Side-chain swaps in a minibinder against a putative pterin-4-alpha-carbinolamine dehydratase

The target was a putative pterin-4-alpha-carbinolamine dehydratase from unclassified Cyanobacteriota.

Target sequence: MGLLWGVGQFLIGVPSALAEGLEPLSADQVAEQMESLSGWRRDGQQIFCTYRFEDFVASVDFVNQLVAPAEAAAHHPDLAIAYNQVTVRLTTHDAGGLTAQDFALARTVEPIAAALAVVPTCLTD

Starting minibinder: QTLEVEIPIDPRDLFASRTVEVTLDDGRRFRVFATVIPRAANRVVVLFLLFRDRNNNGRFDPPLVGRVVLPDEDGRASVTFGDDVLNQ

A model of the two together, with the target as the first chain:
């Protein structure tokens, strides 16, 4: 028996899965997912990447290309445009940290940036 | 004419993603990026992005279109792109 709605589990120490796909990731999970990304960095409970573009128009085009993925994910980055650079910052505020949603969006940002940025990886400075 | 892509995605792996490159018989080259997107506990969707290499130079243009689908019970997700998208 086990069983409750939302359960991929048993009666033991993990009760039925509530709406918990947004739990904070462990430090080891974060480290592993950071290694799968190209140049992203961590700042406390956030991850971020700054991309450089040819000009201001290309920066805005990149931001526009992120709208549909963020809406599809029902999860949205913080975006800062500084002329020909865009910083993408991700965290899950309701979880108080990083979740699988943050990394799903980061993985989605990378191919879009590769199509538009001058260099397909994050600035180091 | 259609391009159908089916990707095995384990919906329990919240970090799953995959890229498939396809060249049609007429030489047009596409890239399909797929990733699991967690929407809530025990609910994921799969986002597909379709990219085109219009100049056949290996550098893909920004995505032509995105599609969001639900994975099936067998852990697969599929999408079909028709001529209205492929001819852009």
């Amino acid at each position: 028996m086990g069983l409750l709605w939302g359960v991929g589990q048993f009666l033991i120490g993990v009760p039925s899965a509530l709406a918990e796909g947004l739990e904070p990731l462990s430090a080891d999970q974060v480290a592993e997912q950071m290694e799968s990304l190209s140049g992203w960095r961590r700042d406390g409970q956030q991850i971020f990447c700054t991309y450089r573009f040819e000009d201001f128009v290309a920066s805005v085009d990149f931001v526009n290309q992120l709208v549909a993925p963020a809406e599809a994910a029902a999860h949205h980055p913080d975006l800062a445009i500084a002329y020909n650079q865009v910083t993408v910052r991700l965290t899950t505020h309701d979880a108080g940290g990083l979740t699988a949603q943050d990394f799903a969006l980061a993985r989605t940002v990378e191919p879009i940036a590769a199509a538009l940025a001058v260099v397909p990886t994050c600035l180091t400075d | 004419q259609t391009l159908e892509v089916e990707i095995p995605i384990d919906p329990r792996d919240l970090f799953a993603s995959r890229t498939v490159e396809v060249t049609l018989d007429d030489g047009r080259r596409f890239r399909v990026f797929a990733t699991v997107i967690p929407r809530a506990a025990n609910r994921v969707v799969v986002l597909f992005l379709l990219f085109r290499d219009r100049n056949n130079n290996g550098r893909f243009d920004p995505p032509l279109v995105g599609r969001v689908v639900l994975p099936d019970e067998d852990g697969r997700a599929s999408v079909t792109f028709g001529d209205d998208v492929l001819n852009q």

Nothing here was measured; every structure and every effect on binding was predicted.

The first variant, F15S/F60E, was predicted to weaken binding greatly. Binder Phe15 had reached from a loop to lie against target Leu25, Gln33 and Ala100, and the small serine gave up that packing. The binder shifted, and its Thr35 and Val36 lost their hydrogen bonds to target Arg107. Binder position 60 only grazed the target either way, making F15S the likelier cause.

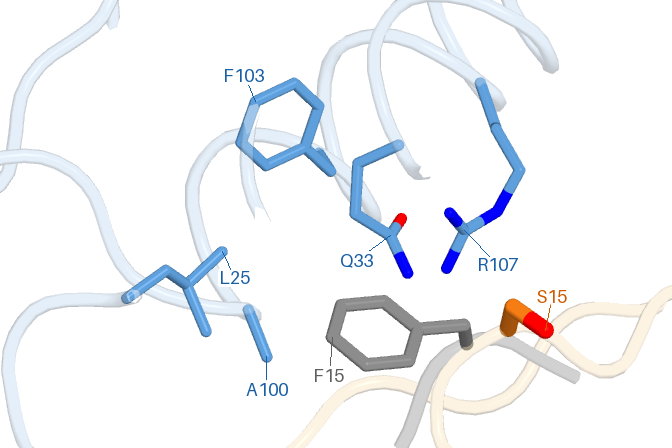
F15S near target Leu25, Gln33 and Ala100, with the old side chain gray, the new one orange and target residues blue. Each close-up shows one of several predicted models, with close polar atoms joined by dashes; a bond that most other predictions lack is treated as absent in the text.

A40S/N42D, also made on the starting design, was computed to be favorable. Binder Ser40 brushed target Leu18 and Leu22, where alanine had made no lasting contact, while Asp42 stayed as marginal as the asparagine before it. Such light contacts did not explain the gain. This variant became the working design.

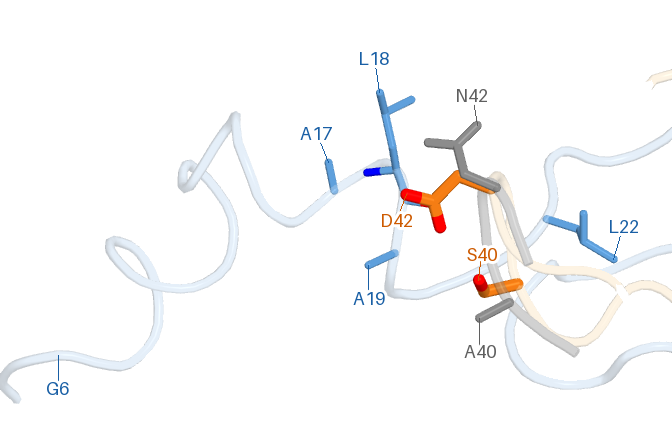
A40S/N42D beside target Leu18, Ala19 and Leu22.

A16T/F33S/A41G/V68Q was computed to be highly unfavorable, and the binder could no longer be placed reliably. Its Phe33, on the third strand, had covered target Arg107, Thr108 and Pro111, and its Val68 had rested on target Ala72. Making both polar plausibly removed important hydrophobic packing, although no swap was isolated.

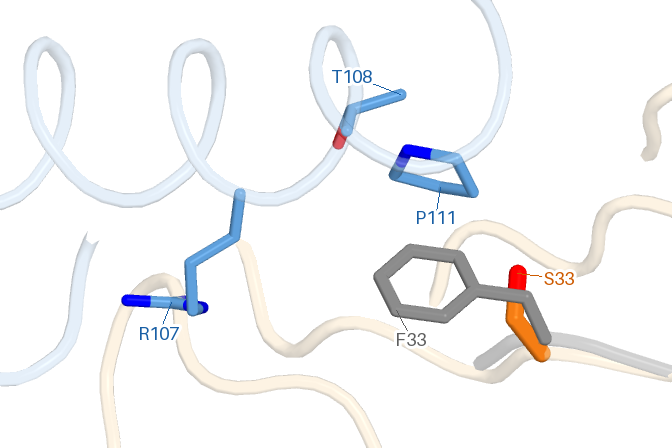
F33S, overlaid on the working design's pose, with target Arg107, Thr108 and Pro111.

I37F/R39Q/G66Q/D72G was predicted to strengthen binding. On the binder's third strand, Ile37 had touched target Ala73 and Ala104; phenylalanine kept both and also reached His75, Gln101 and Leu105, suggesting that the ring better filled the space between target helices. Binder Gln39 retained arginine's hydrogen bond to the backbone of target Ala72 but not its packing on Ala74. Binder Gln66 newly met target Ala68, while binder position 72 stayed clear of the interface. The credit could not be divided, and all four swaps entered the working design.

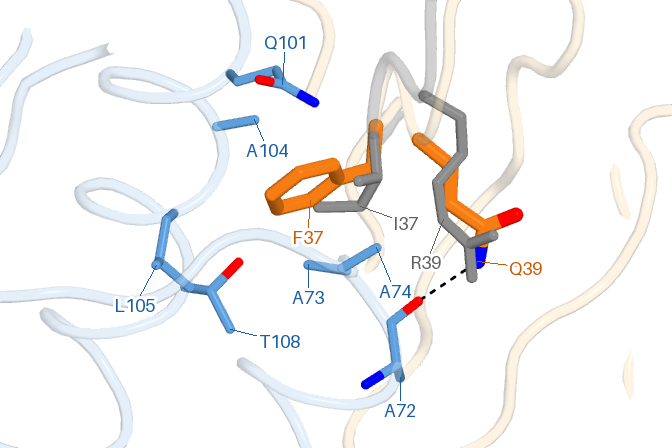
I37F/R39Q among target Ala72, Ala73, Gln101, Ala104 and Leu105.

With F15M/T35V/A41M/R59W, binding was predicted to weaken sharply. Binder Met15 preserved phenylalanine's packing partners and Met41 reached target Ala19, but Val35 lacked the hydroxyl with which threonine could bond to target Arg107. The binder moved, and the backbones of its Leu14 and Val36 also let go of that arginine. R59W removed a hydrogen bond to the backbone of target Ala117. The lost polar contacts may have outweighed the added packing.

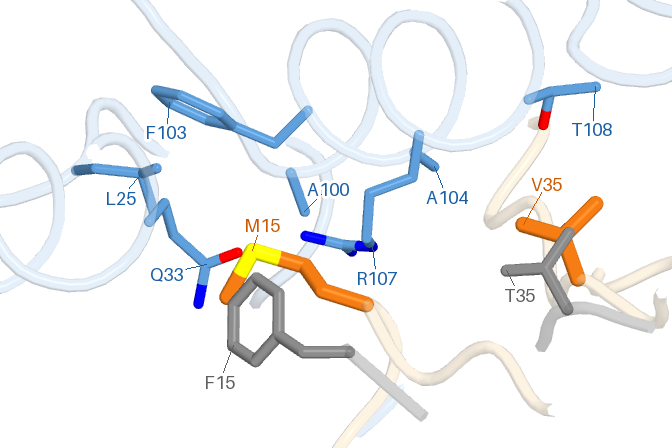
F15M/T35V with target Leu25, Ala100, Ala104, Arg107 and Thr108.

The variant F15L/L49F/F60Y/V68R was computed to be strongly unfavorable. Binder Leu15 kept target Gln33 but lost Leu25 and Ala100. On the binder's fourth strand, Phe49 met target Pro69 and Thr108 instead of Ile112, and on the fifth, Arg68 bonded to the backbone of target Ala72. The binder changed position, perhaps to accommodate these bulkier side chains, and lost packing on target Leu18, Glu20 and Gly21.

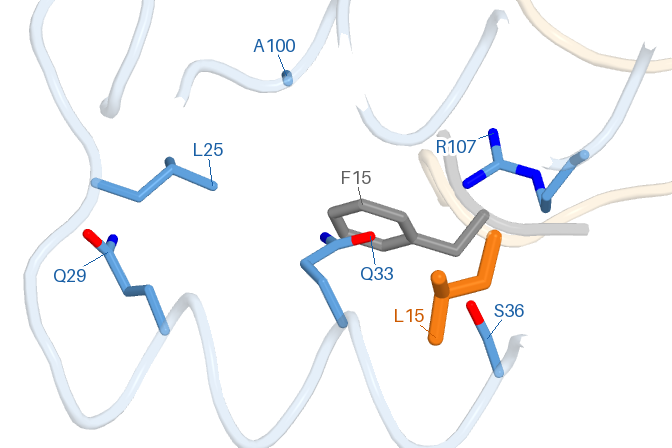
F15L near target Leu25, Gln33 and Ala100.

L14I/F15L/R43K was predicted to weaken binding. Binder Leu15 fell short of target Leu25, and its backbone took over the hydrogen bond to target Arg107 from position 14. The binder's Phe33, Thr35 and Val36 all lost their hold on that arginine. Since binder position 43 remained peripheral, the reshaped loop was the more probable cause.

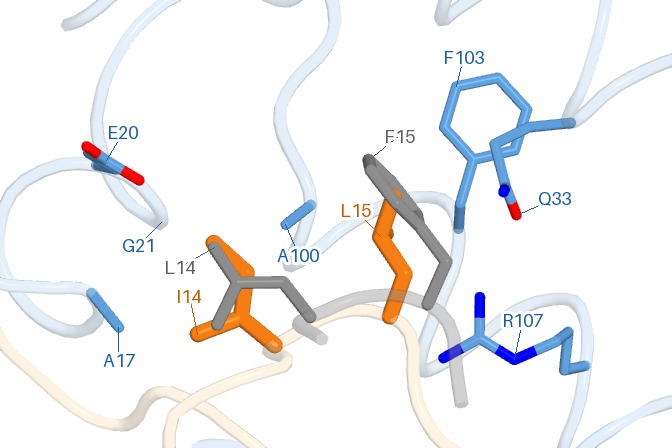
L14I/F15L with target Glu20, Gly21, Gln33, Ala100 and Arg107.

For F37R/Q66F, the computed effect was very unfavorable, and no dependable bound arrangement emerged. Binder Phe37 had occupied a largely nonpolar site lined by target Ala73, Ala104 and Leu105, where a charged arginine would probably be costly to bury. A ring replacing binder Gln66, beside target Ala68, may have contributed.

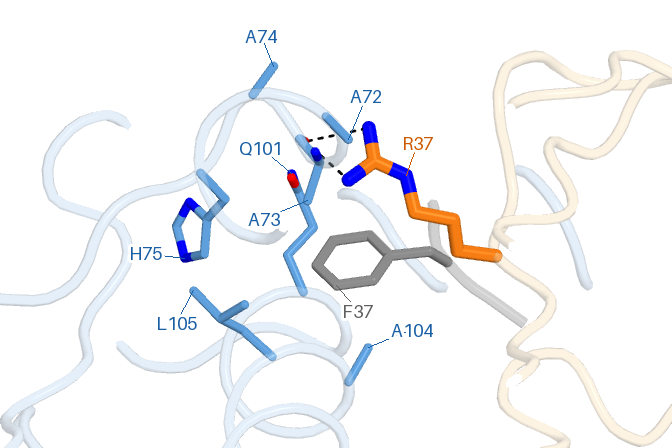
F37R with target Ala73, His75, Gln101, Ala104 and Leu105.

F15D/A41W/D42L/F51V was predicted to weaken binding severely. Aspartate at binder position 15 abandoned the packing around target Leu25 and Ala100, and valine at binder position 51 no longer covered target Pro111 and Ile112. The binder shifted, and its Phe33 came away from target Arg107 and Thr108. Removing aromatic rings from two separate patches offered a plausible explanation, while binder Trp41 and Leu42 found no stable partners.

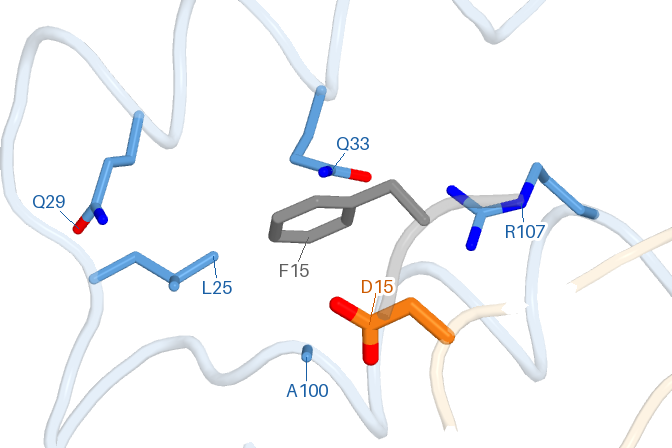
F15D near target Leu25, Gln33, Ala100 and Arg107.

S17Y/S40F/F60W was computed to be markedly unfavorable. Binder Tyr17 leaned on target Arg107 and binder Phe40 on target Ala74, where the serines had made only glancing contacts, and Trp60 stayed at the binder's fringe. Binder Val44 lost its packing on target Leu18, but these changes did not account for so large a penalty.

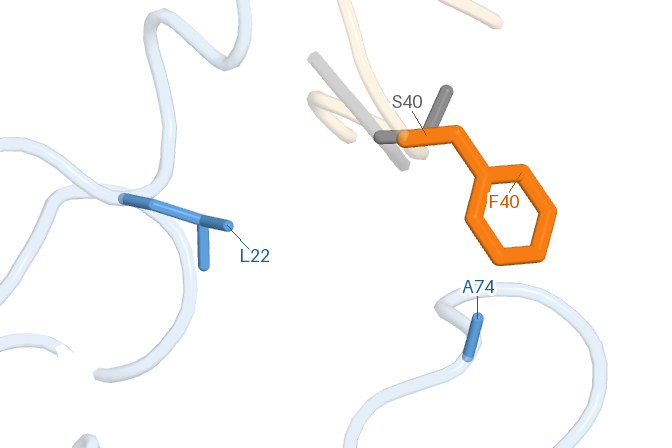
S40F beside target Leu22 and Ala74.

Binding was predicted to weaken greatly with L14F/F15L/F33H. The smaller, more polar His33 of the binder kept target Pro111 but released Arg107 and Thr108, and binder Thr35 and Val36 lost their hydrogen bonds to the arginine. In the binder loop, Phe14 left target Ala100 and Leu15 missed target Leu25. Both regions probably contributed.

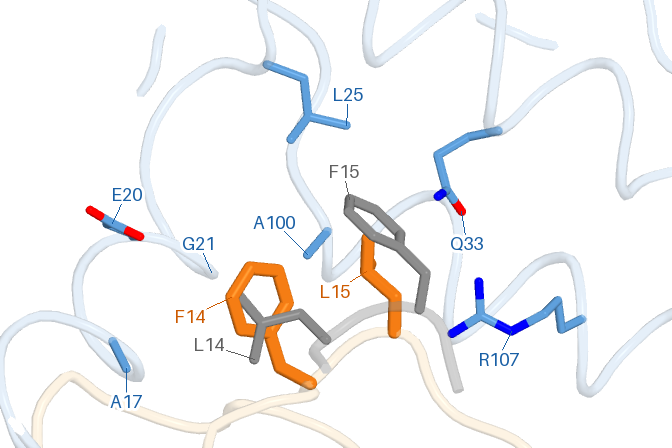
L14F/F15L with target Ala17, Gly21, Leu25, Gln33 and Ala100.

S17N/F60L/D61N/P62E was computed to be unfavorable. Binder Pro62 had sat in a loop against target Gln65 and Leu116, whereas glutamate held no contact, and the adjacent Pro63 traded target Ile112 for Leu116. Binder Asn17 settled against target Arg107. A charge may have suited this mostly hydrophobic end of the site poorly, but the four swaps could not be separated.

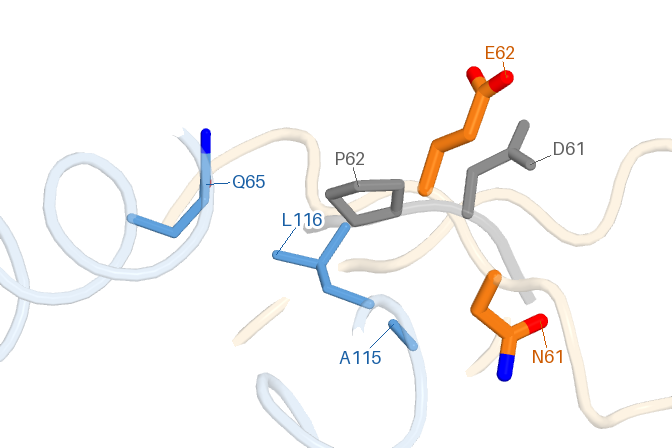
D61N/P62E near target Gln65, Ala115 and Leu116.

S17N/P38H/R59E left predicted binding about the same. Binder His38 lost proline's packing on target Gly21, Ala100 and Gln101 but kept the backbone hydrogen bond to Gln101, which requires no particular side chain. R59E removed the bond to target Ala117, and binder Leu14 and Val36 lost theirs to target Arg107, though Thr35 kept its own. New packing on target Ala19 and Ala74 may have compensated. The swaps were not carried forward.

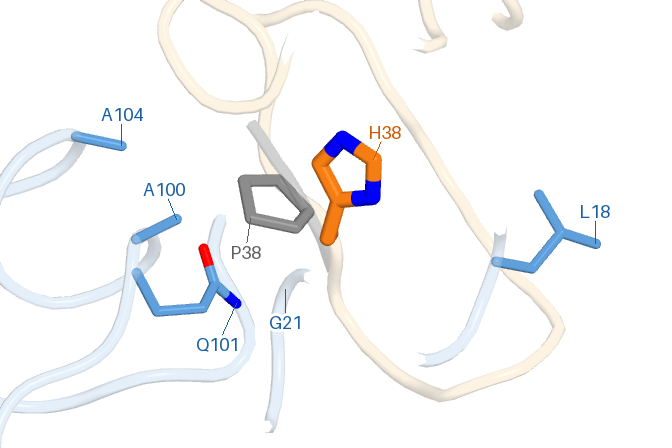
P38H with target Gly21, Ala100 and Gln101.

The pair V36Y/F37Y was predicted to weaken binding. Binder Tyr37 gained a hydrogen bond to target Thr108 but lost phenylalanine's contacts with His75 and Gln101. Binder Tyr36 and Leu14 no longer made backbone bonds to target Arg107. The added hydroxyl may have drawn ring 37 from a better seat, or the bulk at position 36 may have disturbed the strand.

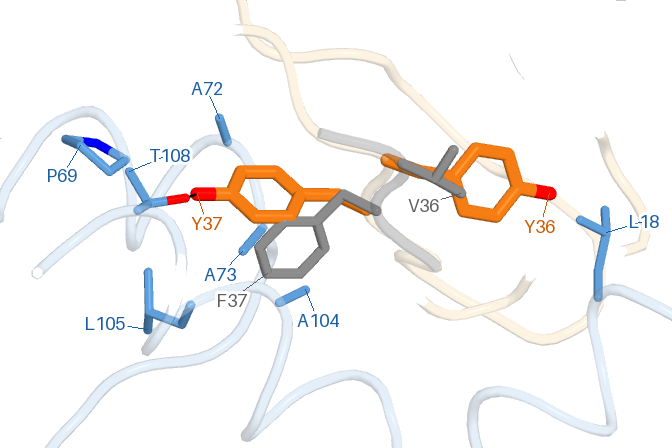
V36Y/F37Y among target Ala72, Ala73, Ala104, Leu105 and Thr108.

L14F/F15Q/P62M was computed to be roughly neutral. Binder Phe14 kept the packing on target Ala100 and the backbone bond to Arg107. Binder Gln15 gave up target Leu25 and Ala100 but hydrogen-bonded to Gln33, suggesting that a matched polar contact could stand in for the ring. Binder Met62 made no lasting contact, so proline's packing there appeared dispensable in this setting. The working design was unchanged.

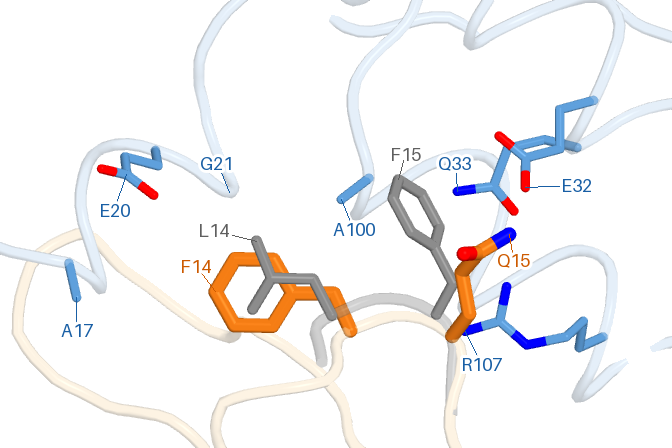
L14F/F15Q with target Gly21, Gln33, Ala100 and Arg107.

S17D/R43A was predicted to weaken binding. Binder Asp17, on the second strand, formed a salt bridge with target Arg107, which serine had only skimmed, and binder Ala43 lost a faint contact with target Leu18. The contacts alone did not explain the result; possibly the salt bridge failed to repay the cost of stripping water from its charges.

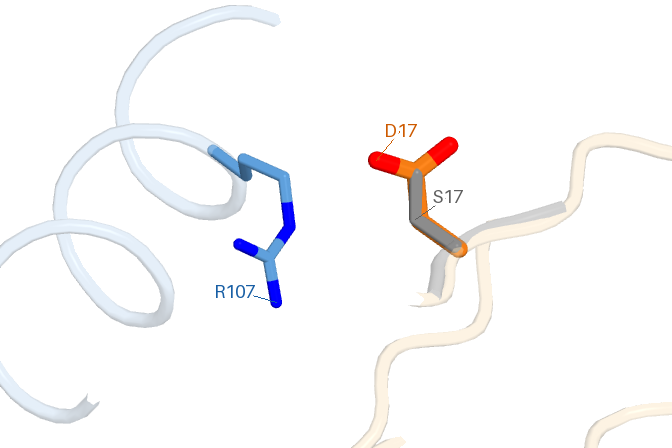
S17D beside target Arg107.

D42G/N55Q/V65S was computed to be favorable. Binder Asp42 had merely grazed target Leu18, whereas glycine formed a backbone-to-backbone hydrogen bond with target Glu20. Glycine's small size and conformational freedom may have allowed the closer approach, and the other two swaps made no stable target contact. Elsewhere, binder Gln39 bonded to the backbone of target Ala73, and binder Leu49 and Pro62 gained target Thr108 and Ala115, respectively, while some packing on target Leu18 and Glu20 was lost. All three swaps joined the working design.

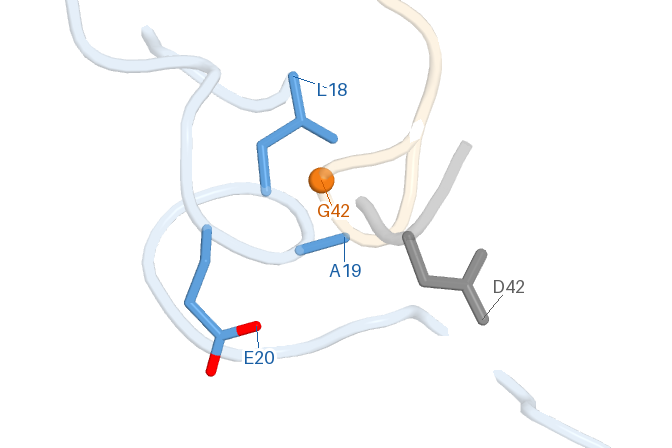
D42G with target Leu18, Ala19 and Glu20.

That variant was the best overall. It carried I37F/R39Q/A40S/N42G/N55Q/V65S/G66Q/D72G relative to the start and was predicted to bind far more strongly, through a confidently modelled interface.

Final minibinder: QTLEVEIPIDPRDLFASRTVEVTLDDGRRFRVFATVFPQSAGRVVVLFLLFRDRQNNGRFDPPLSQRVVLPGEDGRASVTFGDDVLNQ

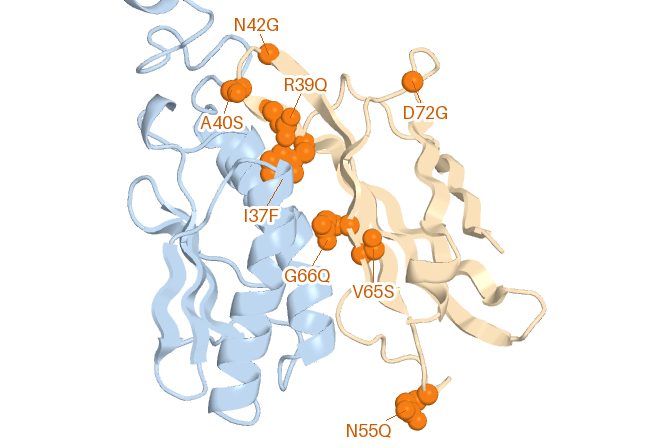
The final complex, with the target pale blue, the binder pale orange and side chains that differ from the start as orange spheres.

The predictions favored a binder that laid hydrophobic side chains along the target's helices: Phe37 among target Ala73, Ala104 and Leu105, Phe33 over target Arg107, Thr108 and Pro111, and Leu49 and Phe51 around target Ile112. At binder position 15 they favored phenylalanine against target Leu25 and Ala100, although a glutamine bonded to target Gln33 was tolerated in one combination.

They also favored hydrogen bonds to target Arg107 from binder Thr35 and the backbones of Leu14 and Val36. Every variant reported to lose the threonine's bond was computed to be unfavorable, whereas the backbone bonds were once lost without net cost. At the edge of the site, the best design used Gln39 and Gly42 to bond to the target's backbone, with a small serine at position 40.

The changes to avoid, judging from swaps that always came in groups, were arginine or tyrosine at binder position 37, smaller or polar replacements for Phe33, a smaller side chain at 51, and loss of the hydroxyl at 35. Extra aromatic bulk at the rim and a new salt bridge to target Arg107 added contacts, yet both came with weaker predicted binding.